User: The target is a cupin type-2 domain-containing protein, or possibly one domain of it: MIDKIKWDQVTEEWVSPNISRRLVYLNNVMVAKLFLRKGTFVPEHHHESEQITWVFKGALEFQIEGRKVVVGEGQVLPIPSNVPHAATALEDTEEVDIFSPIRRDWLEGKDTYLRRT

The starting design is an 87-residue minibinder: SPLTPEERAEARASRREAIQNLQAFIERLLAEQERNGGNAGLMFSLRGKLKVLEQVVQEARAAGDPDLATPEVRRAMRRAREYLANN

Co-folded model of the target and the binder:
């Protein structure tokens, strides 16, 4: 039966002391709700999944295509497939990443680049 | 082209790691529901993790590595399926 889910009921996974995520996904689309502490650095990586990052509170500074792009409250950043990117949380940040295809590497626990954050 | 022996060993190790991580995650979710009762979010998380584990097990089987679905892995999958069927 299709029904609504409260984000607070979705398991919070702390992938490091500085990043948590809650994941809701179907076969082809994933929505990840993330919290990042101020100063957190996500090292440069890439993935097949297309990504849209949507910041609800705080700000992320992306390093992408040799540029710095600050994504603040109410802003979105679309990242095409396999484009390398890194990010720094300029403040405590609440943001959503939308992925298609789903991030199987995250579900399989193969997200080692996040564990050093 | 066919995988080298090293590439085959790496792929097998990668699948084993995924299966072990997914099994551990499922066991934690089952334990959480036993302690605190279920809810829609935990049920969704469990269903999702079970589905991915089933996919990796099938990929391992297709690659000639059915032994990666150990008795412990199969038990975790059965427990998850039974819980989801009854809730």
């Amino acid at each position: 039966m299709i029904d609504k889910i409260k984000w607070d009921q979705v398991t919070e996974e702390w992938v490091s002391p500085n990043i948590s995520r809650r994941l809701v996904y179907l076969n082809n689309v994933m929505v990840a709700k993330l919290f990042l502490r101020k100063g957190t650095f996500v090292p440069e990586h890439h993935h097949e999944s297309e990504q849209i990052t949507w910041v609800f509170k705080g700000a992320l500074e992306f390093q992408i295509e040799g540029r710095k792009v600050v994504v603040g409250e109410g802003q979105v950043l679309p990242i095409p497939s396999n484009v390398p990117h890194a990010a720094t949380a300029l403040e405590d940040t609440e943001e959503v990443d939308i992925f298609s295809p789903i991030r199987r590497d995250w579900l399989e626990g193969k997200d080692t680049y996040l564990r050093r954050t | 082209s066919p995988l080298t022996p090293e590439e085959r060993a790496e792929a097998r190790a990668s699948r084993r790691e995924a299966i072990q991580n997914l099994q551990a995650f499922i066991e934690r979710l089952l334990a959480e529901q036993e302690r605190n009762g279920g809810n829609a979010g935990l049920m969704f998380s469990l269903r999702g993790k079970l589905k991915v584990l089933e996919q990796v097990v099938q990929e391992a089987r297709a690659a000639g590595d059915p032994d990666l679905a150990t008795p412990e892995v199969r038990r975790a999958m059965r427990r998850a399926r039974e819980y989801l069927a009854n809730n």

Where do they meet?

Advisor: Binder helix 1 lies against target E108, G109 and K110 and reaches T11. Helix 2 meets target I5, strand residues V24 and Y25, N27, and helical residues R104, L107 and E108. All structures and binding effects here are computed, and none of these binders has been made or measured.

User: What does L22I with E59W do?

Advisor: Binder L22 rests against target E108, and E59 forms a salt bridge with target R104. Predicted affinity falls sharply. No reliable pose emerges, so losing the charge pair is only a possible cause. The starting design remains the current lead.

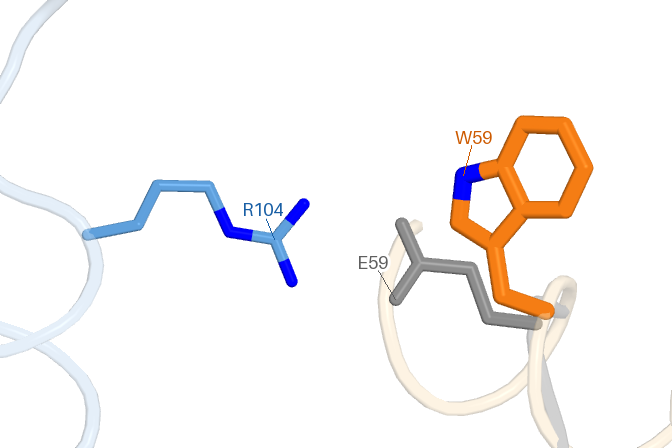
E59W is overlaid on the earlier pose near target R104, with the old side chain gray, the new one orange and target residues blue. Here and below, any dashes link polar atoms that lie close in one sampled model; the description keeps to bonds found in a majority of the models.

User: What about A18S?

Advisor: Binder A18, in helix 1, sits against target E108. Predicted binding is stronger, making this candidate the current lead. Serine keeps that contact and hydrogen-bonds to target E108 and K110, suggesting that a small hydroxyl suits this charged patch. Binder F25 also gains contact with target E13.

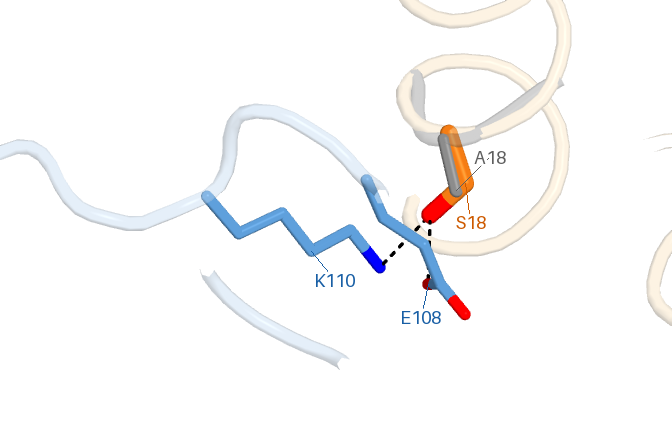
A18S is shown with target E108 and K110.

User: And A40P?

Advisor: Binder A40, early in helix 2, grazes target K4, I5 and Q9. Predicted affinity is about unchanged, so alanine stays. Proline brushes target I5 and Q9, and is probably tolerated because a helix's first turn accommodates its ring.

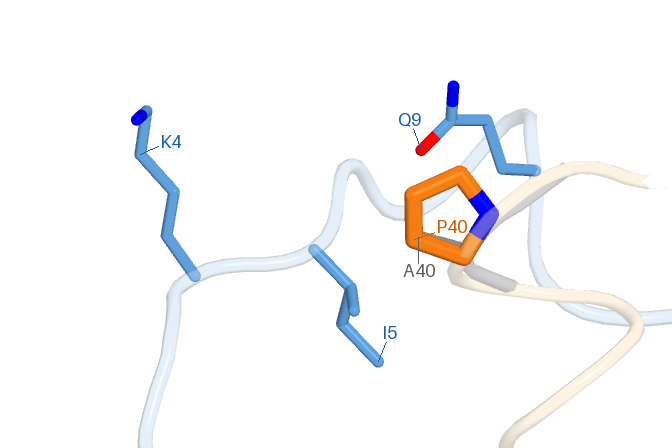
A40P is shown with target K4, I5 and Q9.

User: How does G48M fare?

Advisor: Binder G48, in helix 2, has only faint contact with target Y25. The substitution is computed to be unfavorable and is dropped. Methionine packs against Y25, an added contact that does not explain the decline.

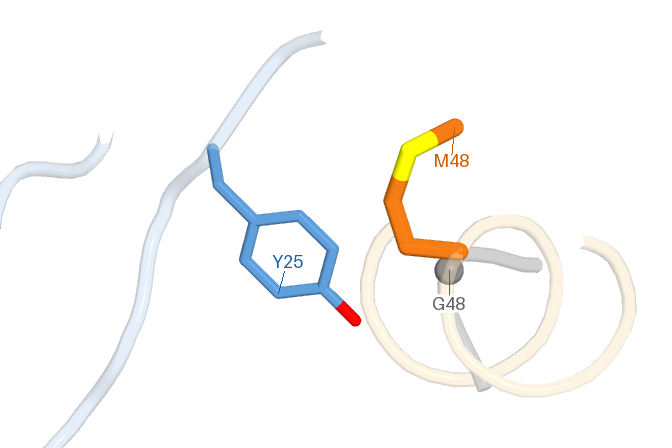
G48M appears beside target Y25.

User: What happens with S18E?

Advisor: Binder S18 hydrogen-bonds to target E108 and K110. Predicted affinity decreases steeply, so serine stays. The candidate cannot be placed reliably, but a longer, negative side chain may repel target E108.

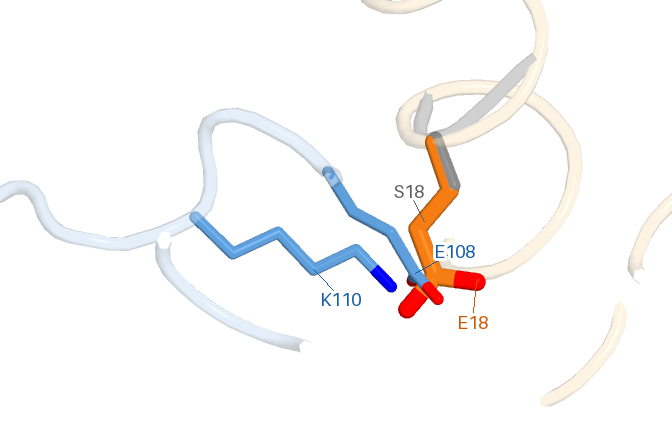
S18E is overlaid on the earlier pose beside target E108 and K110.

User: And E17L with L29Q?

Advisor: In binder helix 1, E17 skims target K110 and L29 leans on target T11. Predicted binding holds about level, and neither substitution is kept. L17 finds no lasting contact, while Q29 hydrogen-bonds to T11, perhaps an even trade for the packing it replaces.

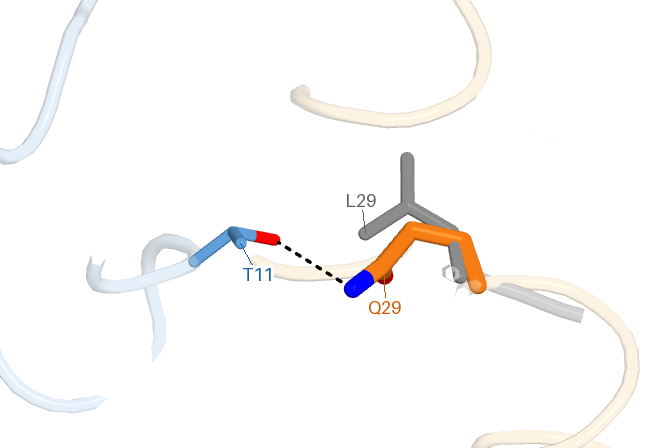
L29Q is shown with target T11.

User: What does G48R do?

Advisor: The current lead still has G48, just brushing target Y25. Predicted affinity hardly moves, so glycine stays. Arginine lies along target Y25 and L26, hydrogen-bonding to their backbones and to target N27. Losses elsewhere may offset this: binder F25, L29 and L42 give up contacts with target E13, T11 and Q9, respectively.

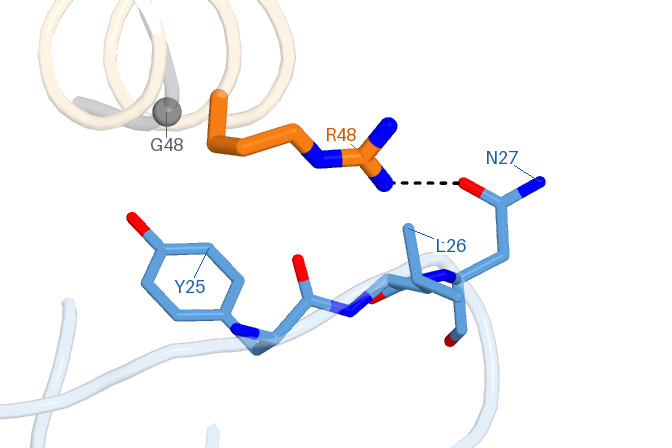
G48R appears with target Y25, L26 and N27.

User: How about V52H?

Advisor: Binder V52, in helix 2, touches target L107 in the starting design. Predicted binding is much weaker than the current lead's, and valine is retained. There is no dependable pose, though a bulkier, more polar ring plausibly fits poorly beside that leucine.

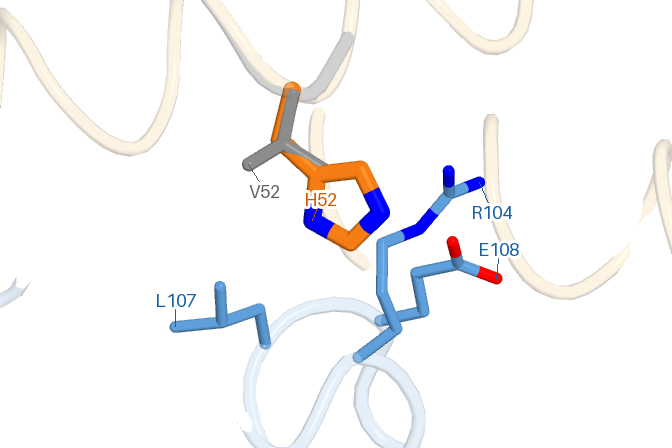
V52H is overlaid on the earlier pose near target R104, L107 and E108.

User: And S14E with A40I?

Advisor: Binder S14, in helix 1, hydrogen-bonds to target K110 through both side chain and backbone, while A40 grazes target K4, I5 and Q9. The pair is computed to be strongly unfavorable and is discarded. E14 keeps the backbone bond and forms a salt bridge with K110, and I40 packs against Q9. However, binder N39 and L42 lose their Q9 contacts, which may outweigh those gains. Neither substitution can be singled out.

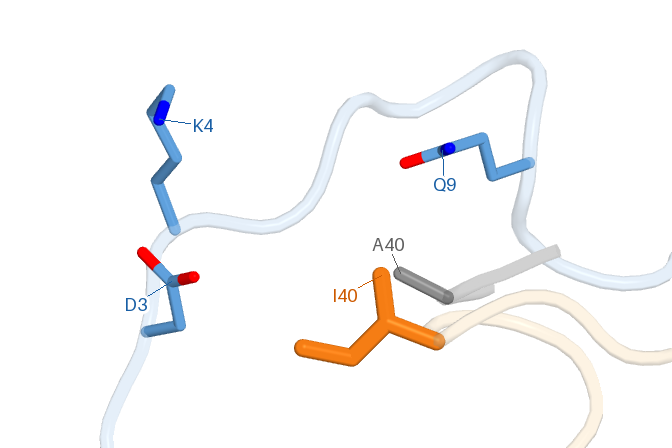
A40I is shown with target D3, K4 and Q9.

User: What about F44I with S45N?

Advisor: In binder helix 2, F44 spans target I5, V24 and Y25, and S45 hydrogen-bonds to target T11. Predicted affinity falls, so the current lead stands. I44 reaches only I5, while N45 bonds to target Y25 and the backbone of target L23. Losing the broad aromatic surface is a plausible cause, though the asparagine may contribute.

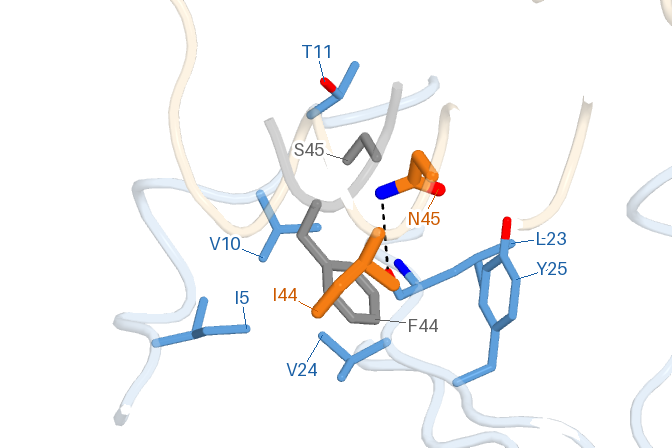
F44I and S45N appear with target I5, V10, T11, L23, V24 and Y25.

User: How does K49R fare?

Advisor: Binder K49, in helix 2, hydrogen-bonds to the backbone of target L107. Predicted affinity rises, and this candidate becomes the current lead. Arginine packs against L107 and forms a salt bridge with target E13, probably helped by its longer reach and broad charged tip.

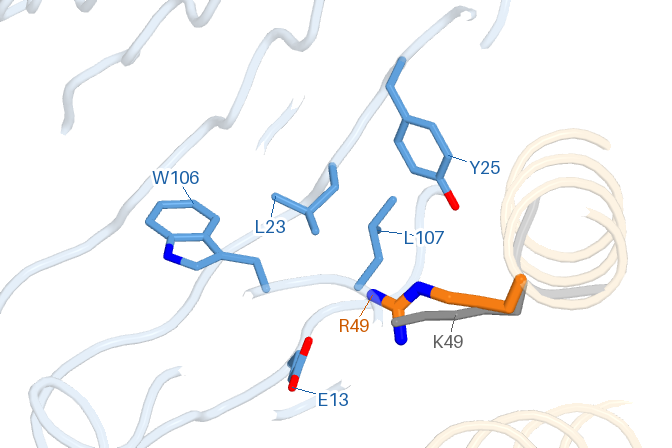
K49R is shown with target E13, L23, Y25, W106 and L107.

User: What does S45E with G48M do?

Advisor: Binder S45 hydrogen-bonds to the side chain and backbone of target T11, and G48 scarcely meets target Y25. Predicted affinity increases, and both substitutions join the current lead. E45 keeps those bonds and packs against target V10 and T11, M48 covers target Y25 and L26, and binder R49 gains a hydrogen bond to Y25. Since G48M alone is unfavorable in the earlier design, methionine may depend on E45 or R49, or glutamate may supply the gain despite it.

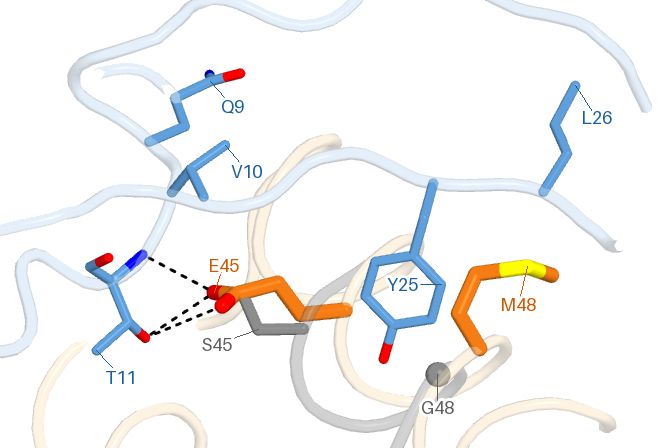
S45E and G48M appear with target Q9, V10, T11, Y25 and L26.

User: And F25L with M48I?

Advisor: Binder F25, in helix 1, now rests on target T11, and M48 on target Y25 and L26. Predicted binding is far weaker, so both original residues stay. No trustworthy pose emerges. The shorter, branched side chains may fail to span these surfaces, but their effects cannot be separated.

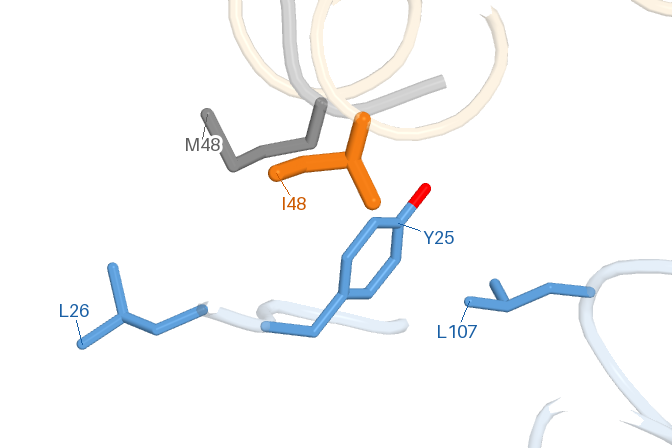
M48I is shown with target Y25, L26 and L107.

User: What happens with S18D?

Advisor: Binder S18 still bridges target E108 and K110 with hydrogen bonds. Predicted affinity falls sharply, and serine is retained. Aspartate forms a salt bridge with K110 but puts negative charge beside E108. Binder S14 also loses its backbone bond to K110, and E17 its packing there. Together with S18E, this points to charge repulsion.

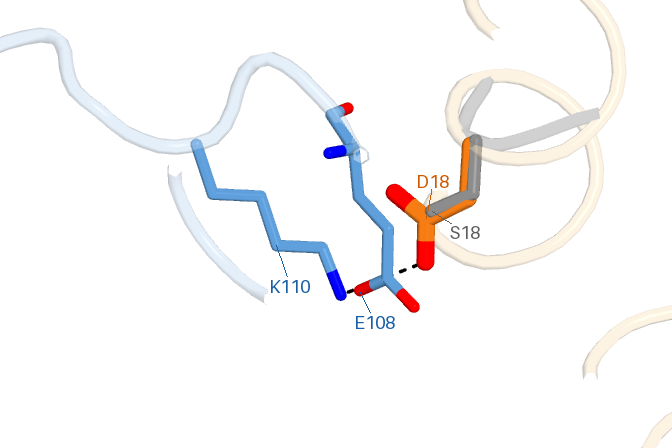
S18D appears beside target E108 and K110.

User: How about G41N with M48L?

Advisor: Binder G41, in helix 2, lightly touches target I5 and Q9, while M48 covers target Y25 and L26. This candidate is computed to be highly unfavorable and is set aside. N41 packs against target Q9 and V10 and bonds to the Q9 backbone, but binder N39 loses its Q9 contact. L48 packs and bonds with Y25 but misses L26. Either crowding at 41 or shorter reach at 48 could be responsible.

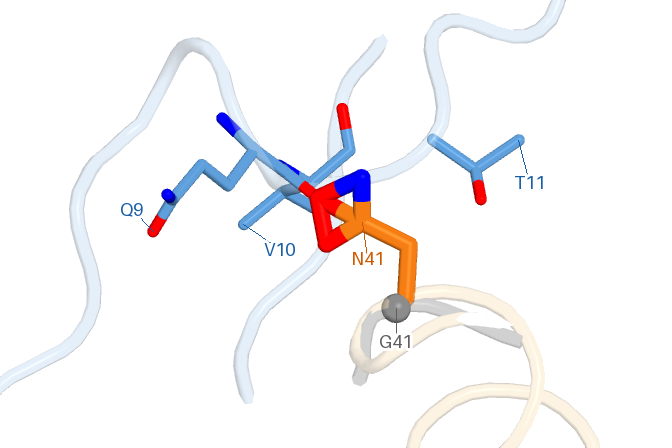
G41N is shown near target Q9, V10 and T11, with the old binder overlaid on the new pose.

User: And L22S?

Advisor: In the current lead, binder L22 only skims target L107 and E108. Predicted affinity decreases greatly, so leucine stays. Serine still brushes L107, and binder R49 loses its bond to target Y25. These shifts hardly explain so large a loss; leucine may instead support the packing between the binder's helices.

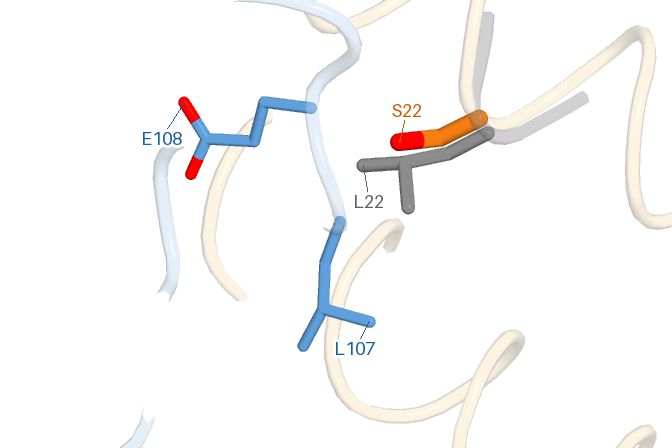
L22S is shown with target L107 and E108.

User: Which design comes out best?

Advisor: The candidate carrying A18S, S45E, G48M and K49R does, with a confidently modelled interface and much stronger predicted binding than the start. Its sequence is: SPLTPEERAEARASRRESIQNLQAFIERLLAEQERNGGNAGLMFELRMRLKVLEQVVQEARAAGDPDLATPEVRRAMRRAREYLANN

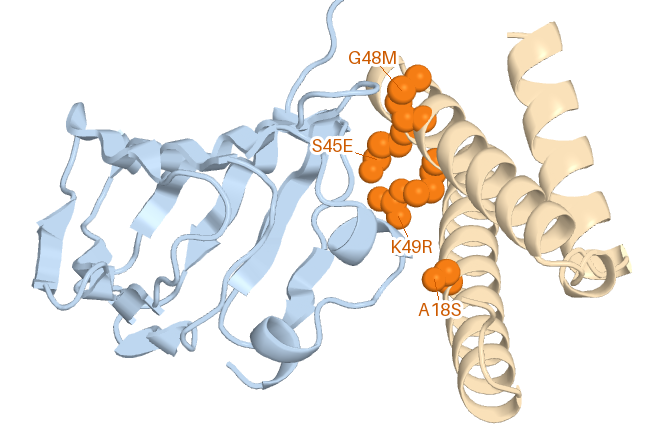
The final complex shows the target in pale blue and the binder in pale orange, with side chains that differ from the start as orange spheres.

User: What does this target want from a binder?

Advisor: On binder helix 1, the predictions favor a small, neutral hydroxyl at 18 between target E108 and K110, flanked by hydrogen bonds from binder S14 and N21. On helix 2, they favor arginine at 49, which ends up against target Y25 and L107, and the combination of glutamate at 45 by target V10 and T11 with flexible methionine at 48 over target Y25 and L26. The best design also keeps aromatic F25 on target T11, aromatic F44 on target I5 and V24, and acidic E59 paired with target R104, although no candidate changes these singly.

The predictions argue against an acid at binder position 18, serine at 22 and histidine at 52. Less certainly, because the substitutions come in pairs, they disfavor branched replacements for binder M48 and added bulk at 40 or 41 that disturbs the contacts around target Q9.